# Designing a minibinder for a Terrabacteria transcriptional regulator

The target is a transcriptional regulator from the Terrabacteria group, or possibly one domain of it.

Target sequence: MRMAQTRTRELGPAARPVAVAEDLDDASAPKASGRVELPRHIRWSGPPLTYDLSDRADRARVYEQVLREGTEDDVRFYVDADQLRELWDELVLPPAVRRAWADWLGRHRREM

Starting binder: SLREWVEDIERALKRLREAGPEAVEYYASYFREFMGHYLAELAEVKRRGIKFPPSIEERAKELRREFEEVLKRKNQ

Predicted starting complex, target first:
């Protein structure tokens, strides 16, 4: 199953490190926009889907899959730090992933 | 912790309620995964005799009932 983690054993963060792109706020590399299809290594195992990143629900599902399964480079490409802050409370993430990124968000708080 | 799993379960259910048809199985899978982890940890906590607020278990049971109701409506 796609939750890639449908290998669904109790494998936690100790078994697979969470890829945190520490420079996410500062990266100048190109970002994904518009319609995307996720790579197979991070894609949920259901039918292939095209996501529209201008749609909030689609963006949330892209971020959930990328943060859970992606490499640091995948995170840098798909995830915008400000959009991550906007969506944060809505994202459904495994606890290890949520803890790692909550820590990053706390260390990179945006002052408004 | 038991509380953190319940929070994750609740978040998954909220997104499931809001989900269009294409995302129903996606969020239902998260709910089931997190509920499974919660139940495994609950069993271990009870086996070790560790005390915890009863409202945590009450909330988890409520969320499980709500999940079943939501899925019925999504599958109609």

All structures and binding changes here are computed predictions, not measurements.

## Design 1

What does R64Y, in the binder's third helix, do to the starting parent?

Result: Computed binding goes down sharply. Binder Arg64 has no lasting contact with the target, and the tyrosine variant cannot be placed reliably. The contacts do not explain the loss.

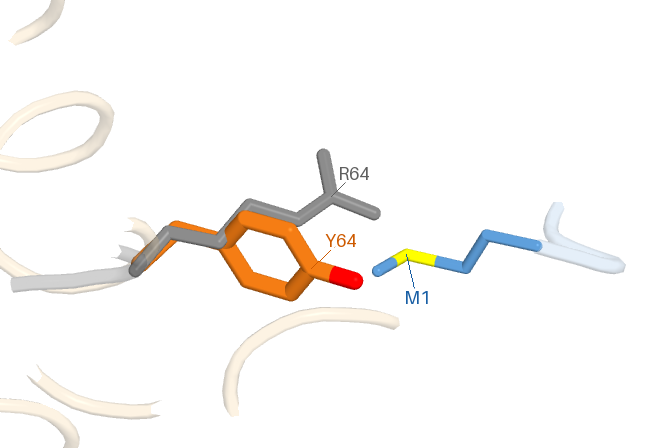
R64Y near target Met1, with the old side chain gray, the new one orange and target residues blue. In every panel, a dashed line is a polar contact in that particular model; some don't hold up in repeat predictions, and the text doesn't count them.

## Design 2

How does W5I+D8R in the first helix fare?

Result: It is a much poorer predicted binder. In the parent, Trp5 rests on target Pro95 and Asp8 grazes target Leu93, Pro95 and Arg98. The variant's placement is uncertain. A smaller side chain on the proline or a positive charge near Arg98 could be responsible.

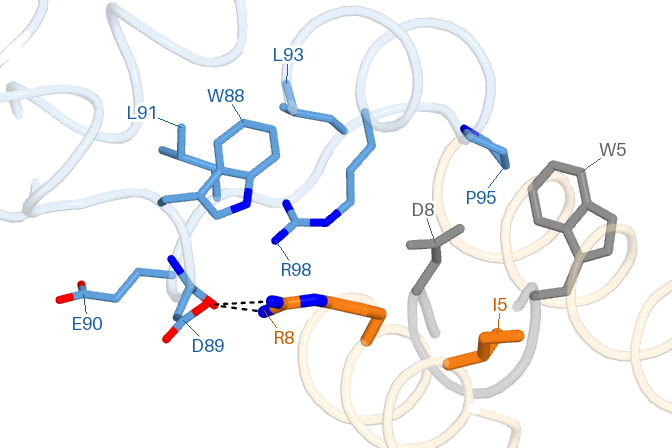
W5I+D8R with target residues including Leu93, Pro95 and Arg98.

## Design 3

What follows from E18K+Y30R, in the first and second helices?

Result: The design is predicted to bind far more tightly and becomes the parent. Binder position 18 stays off the target. Binder Tyr30 hydrogen-bonds to target Arg68 and touches Val92, whereas Arg30 brings a like charge near Arg68.

Elsewhere, binder Glu4 settles against target Pro95 and Arg99, while binder Glu22 loses its salt bridge to target Arg61 and binder Tyr27 its hydrogen bond to target Glu64. These shifts do not readily explain the gain, and neither replacement can be credited alone.

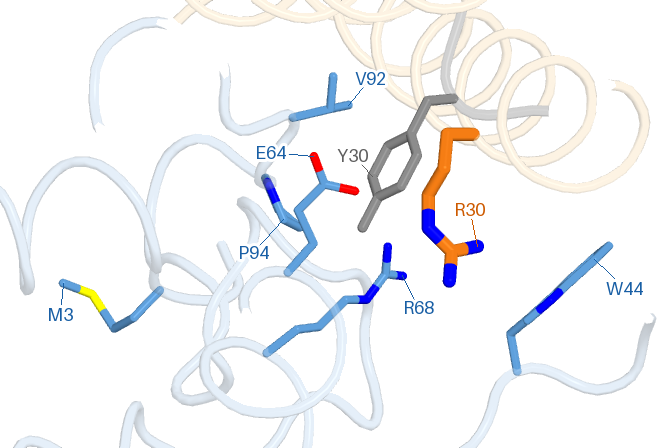
Y30R with target residues including Glu64, Arg68 and Val92.

## Design 4

What happens with R11L in the first helix?

Result: The predicted effect is negative. Binder Arg11 lies against target Arg98 despite their shared charge, while leucine touches target Val92 instead. Arginine's reach may matter more than the repulsion.

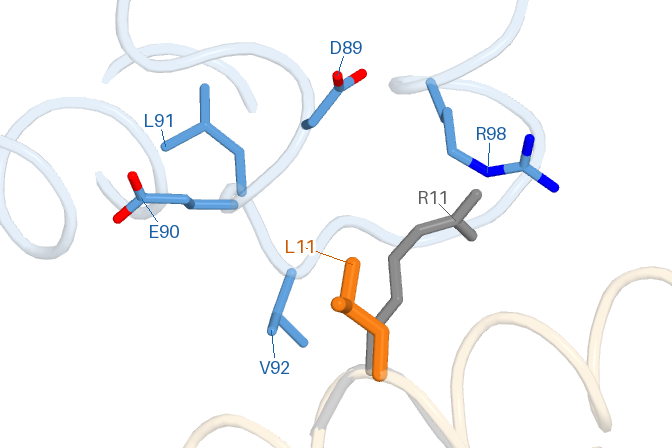
R11L with target residues including Val92 and Arg98.

## Design 5

How does the second helix respond to F34L?

Result: The replacement is computed to be strongly unfavorable. Binder Phe34 covers target Val92, Leu93 and Pro94, but leucine only brushes Val92 and Pro94. This nonpolar loop seems to need the broader ring.

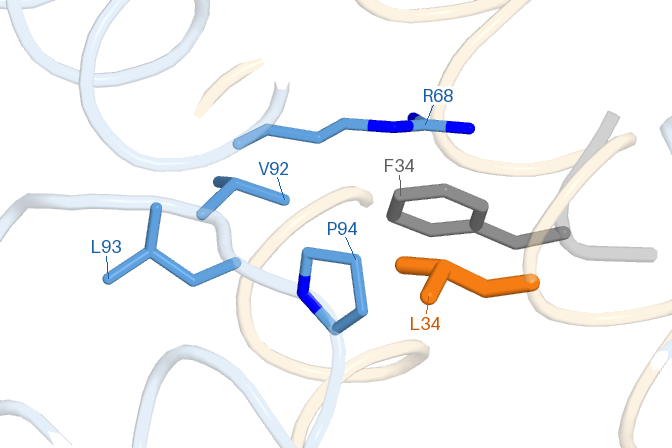
F34L with target Arg68, Val92, Leu93 and Pro94.

## Design 6

What about E33Q, one position earlier?

Result: Computed binding drops steeply. Binder Glu33 forms a salt bridge with target Arg68, and the variant has no dependable binding position. Glutamine is similar in size but neutral, so the charge probably matters.

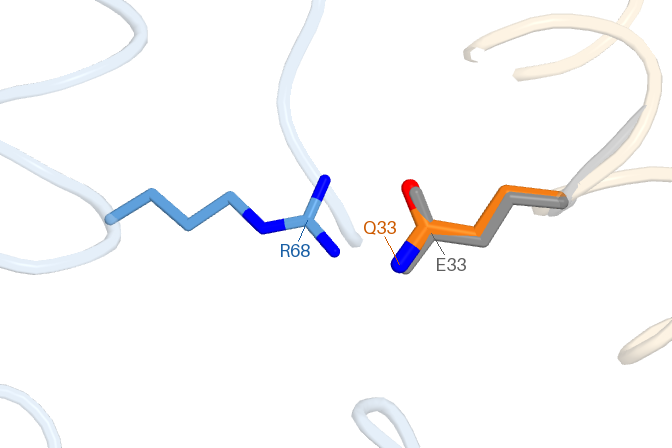
E33Q, overlaid on the parent's pose, beside target Arg68.

## Design 7

What does Y26D do in the second helix?

Result: The design is predicted to bind far more weakly. Binder Tyr26 lies against target Trp44, Arg61 and Gln65 and hydrogen-bonds to Glu64. The variant's placement is unclear, but short aspartate is unlikely to span that surface.

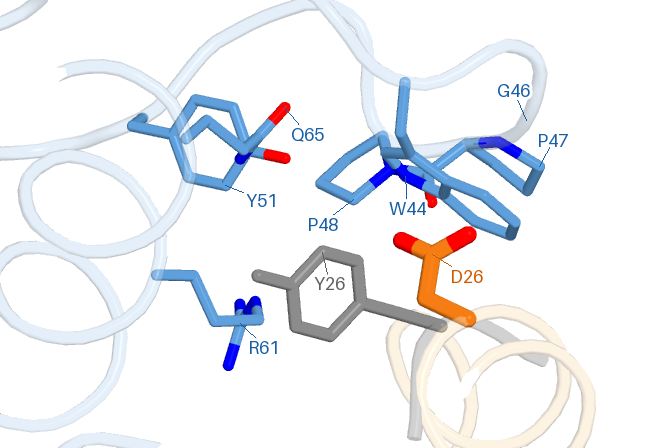
Y26D, overlaid on the parent's pose, with target residues including Trp44, Arg61 and Gln65.

## Design 8

How does the first helix take D8F+R15K?

Result: The predicted effect is strongly negative. The parent's Asp8 touches target Pro95 and pairs with Arg98. Its Arg15 pairs with target Glu64, hydrogen-bonds to the Glu90 backbone and touches Val92. No trustworthy complex emerges for the variant. Phenylalanine cannot form a salt bridge and lysine offers fewer hydrogen bonds, so either could contribute.

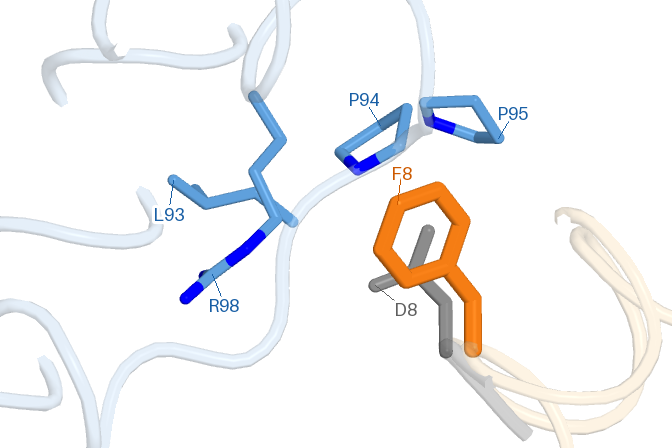
D8F with target Leu93, Pro94, Pro95 and Arg98.

## Design 9

What comes of W5F+E33T, in the first and second helices?

Result: This is a far poorer predicted binder, and where it sits is uncertain. Binder Trp5, on target Pro95, shrinks, and binder Glu33 loses the charge that pairs with target Arg68. Design 6 suggests the latter could suffice, so Phe5 cannot be judged separately.

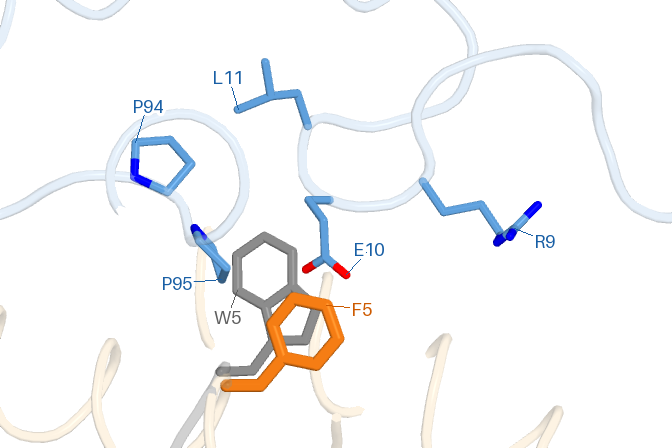
W5F, overlaid on the parent's pose, with target residues including Pro94 and Pro95.

## Design 10

How does A23D+E25L in the second helix compare?

Result: Computed binding goes down greatly. Like the alanine before it, binder Asp23 touches target Arg61; it adds a salt bridge there but sits near negative target Asp58. Binder Leu25 loses glutamate's contact with target Trp44, and binder Tyr26 and Ser29 leave that ring too. These costs may outweigh the new bridge.

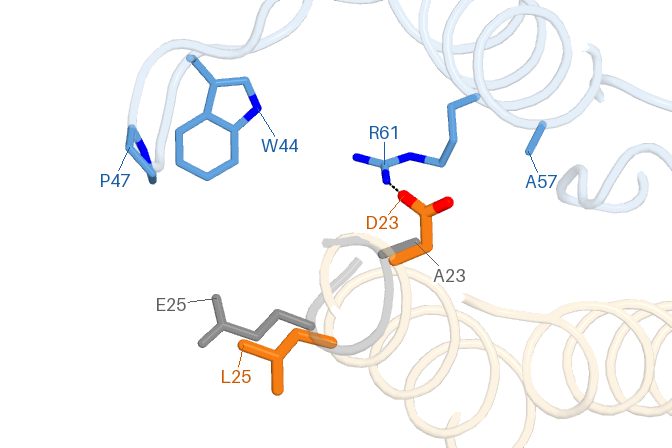
A23D+E25L with target Trp44, Pro47, Ala57 and Arg61.

## Design 11

What is the effect of S55E in the third helix?

Result: It is computed to be favorable, and this design becomes the parent. Neither serine nor glutamate at binder position 55 holds a target contact. The benefit may be indirect, perhaps through helix stability or overall charge.

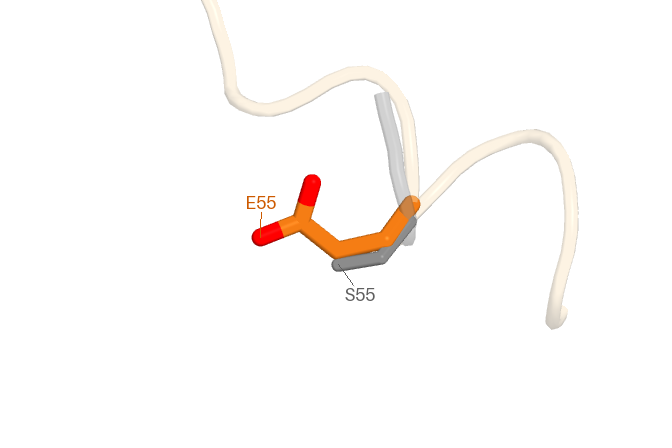
S55E, with no target residue close enough to draw.

## Design 12

What does E4V+R15H do in the first helix?

Result: Predicted binding is much weaker. The parent's Glu4 touches target Pro95 and forms a salt bridge with Arg99, while its Arg15 rests on target Glu90 and Val92. The variant cannot be positioned with confidence. Lost charge or lost reach at either site could be the cause.

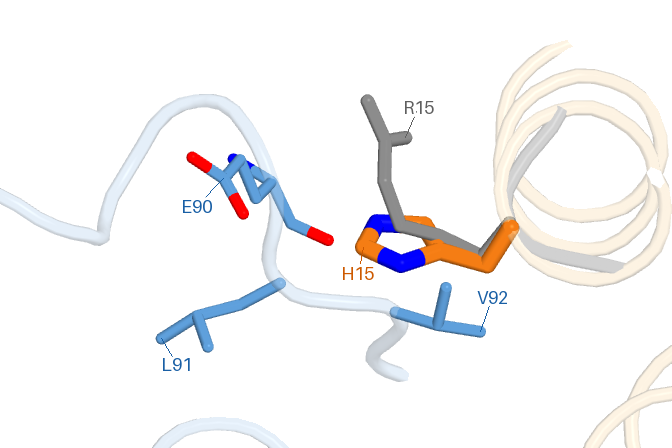
R15H, overlaid on the parent's pose, with target Glu90, Leu91 and Val92.

## Design 13

What about H37Q in the second helix?

Result: Computed binding is essentially unchanged, and the parent is kept. Neither side chain at binder position 37 keeps in contact with the target, which fits the lack of effect.

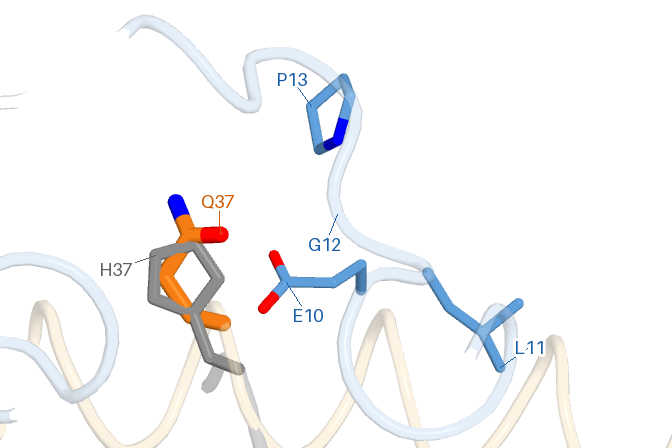
H37Q with target Glu10, Leu11, Gly12 and Pro13.

## Design 14

How does Y26D fare in the parent that carries Glu55?

Result: It is computed to be very unfavorable. The binder shifts, and its Asp26 forms salt bridges with target Arg43 and Arg61. These apparently cannot replace tyrosine's contacts with target Trp44, Glu64 and Gln65.

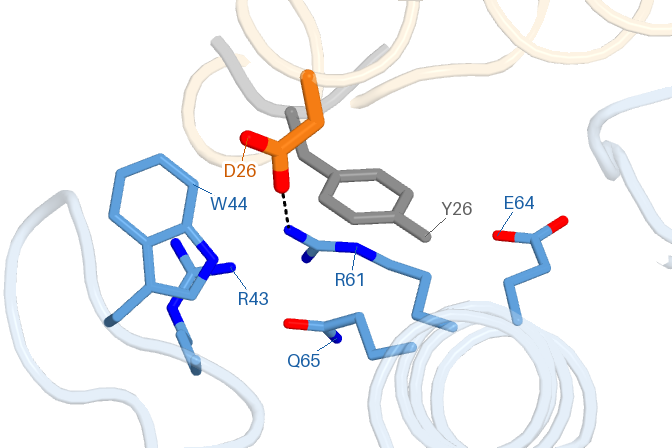
Y26D with target Arg43, Trp44, Arg61, Glu64 and Gln65.

## Design 15

What follows from S29T+R30E in the second helix?

Result: The predicted effect is large and negative. The parent's Ser29 touches target Trp44, and its Arg30 lies on target Val92 near Arg68. Glutamate might seem a natural partner for Arg68, yet the variant has no reliable placement. Target Glu64 might repel it, or branched threonine might fit poorly.

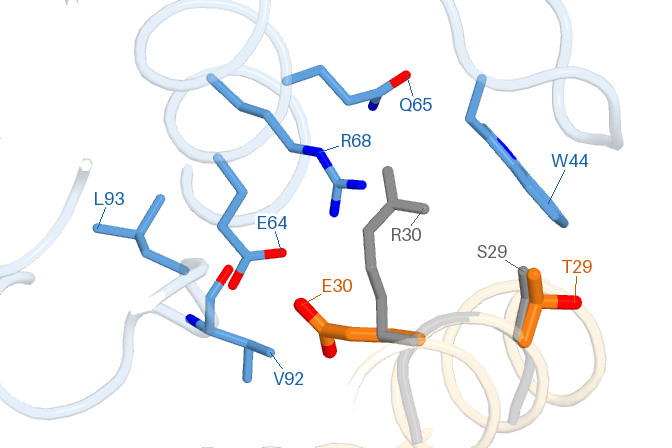
S29T+R30E, overlaid on the parent's pose, with target residues including Trp44, Glu64 and Arg68.

## Design 16

What happens with S1T+Y26W, at the binder's start and in its second helix?

Result: The design is a much poorer predicted binder. Binder position 1 stays clear of the target. Binder Trp26 still touches target Arg61 and Gln65 and hydrogen-bonds to Glu64, but loses Trp44, as does binder Glu25. The larger ring may fit badly, though it is not tested alone.

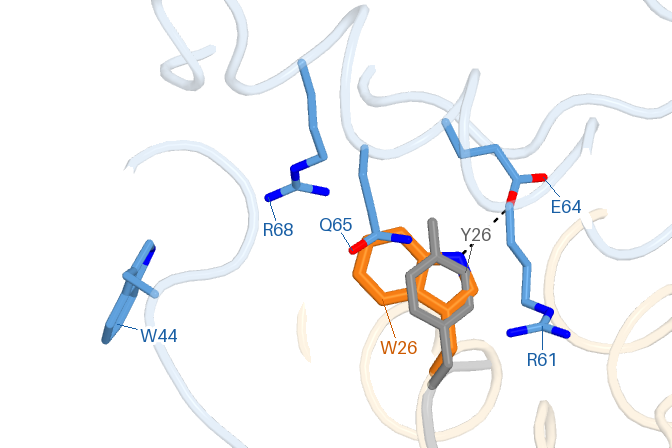
Y26W with target Trp44, Arg61, Glu64, Gln65 and Arg68.

## Design 17

How does R11K+E41A, in the first and second helices, compare?

Result: Computed binding falls a long way. The parent's Arg11 lies along target Leu91, Val92 and Arg98, while its Glu41 makes no stable target contact. The variant's position is unresolved. Lysine keeps the charge, so arginine's shape may matter, though Ala41 could also contribute.

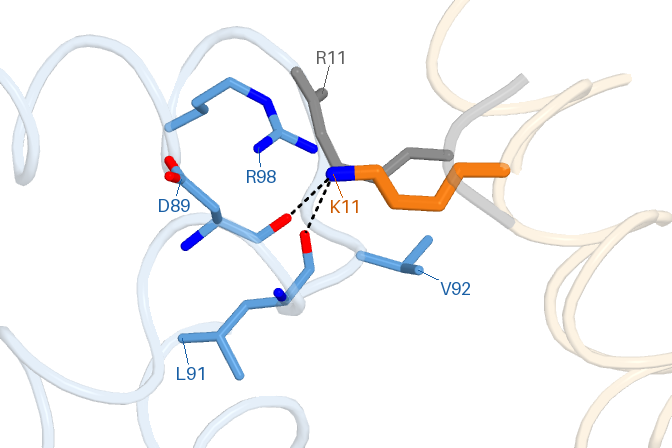
R11K with target Asp89, Leu91, Val92 and Arg98.

## Design 18

And what of R11E+E41Y at the same positions?

Result: It is predicted to bind much more weakly. Binder Glu11 could in principle pair with target Arg98, but no convincing complex appears. As with leucine and lysine, losing arginine's long, flat-tipped side chain may be costly; the share due to binder Tyr41 is unknown.

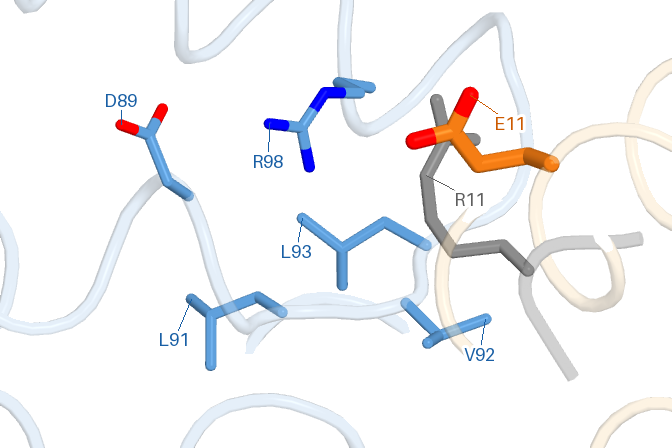
R11E with target residues including Leu91, Val92 and Arg98.

## Design 19

What does Y27V+E41D do in the second helix?

Result: The pair is computed to be highly unfavorable. The parent's Tyr27 spans target Arg61 and Val92, while its Glu41 lies off the interface. The variant's placement is doubtful. Valine is probably too short and suits helices less well, but Asp41 cannot be ruled out.

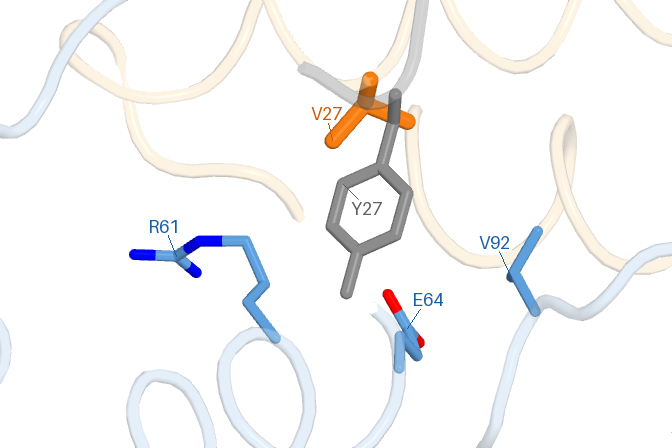
Y27V, overlaid on the parent's pose, with target Arg61, Glu64 and Val92.

## The best design and what the target favors

Design 11, carrying E18K+Y30R+S55E, is the best overall. It is predicted to bind far more tightly than the start, with a confidently modelled interface.

Final binder: SLREWVEDIERALKRLRKAGPEAVEYYASRFREFMGHYLAELAEVKRRGIKFPPEIEERAKELRREFEEVLKRKNQ

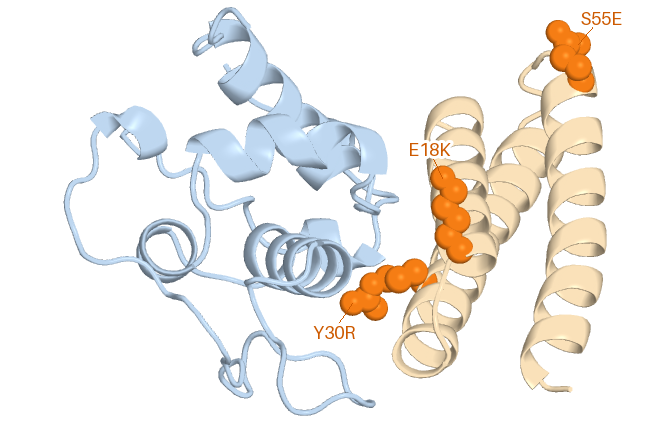
The final complex, with the target pale blue, the binder pale orange and side chains that differ from the start as orange spheres.

The predictions favor aromatic side chains on the binder's second helix: Tyr26 against target Trp44, Arg61, Glu64 and Gln65, and Phe34 on the loop from target Val92 to Pro94. They also favor Glu33 opposite target Arg68 and the long Arg11 alongside target Arg98. Each of these four is supported by a single replacement.

With less certainty, since they change only in pairs, the predictions favor keeping binder Glu4 and Asp8 by target Arg99 and Arg98, Trp5 on target Pro95, and Arg15, Tyr27 and Arg30 around target Val92. Binder Lys18 and Glu55 are worth retaining, although contacts reveal no role for them.

The modelled results argue against shrinking the aromatic residues, neutralizing binder Glu33, or giving up contact with target Trp44 for a new salt bridge. Like charges need not be removed on sight, because the best predicted binder keeps several close to the target.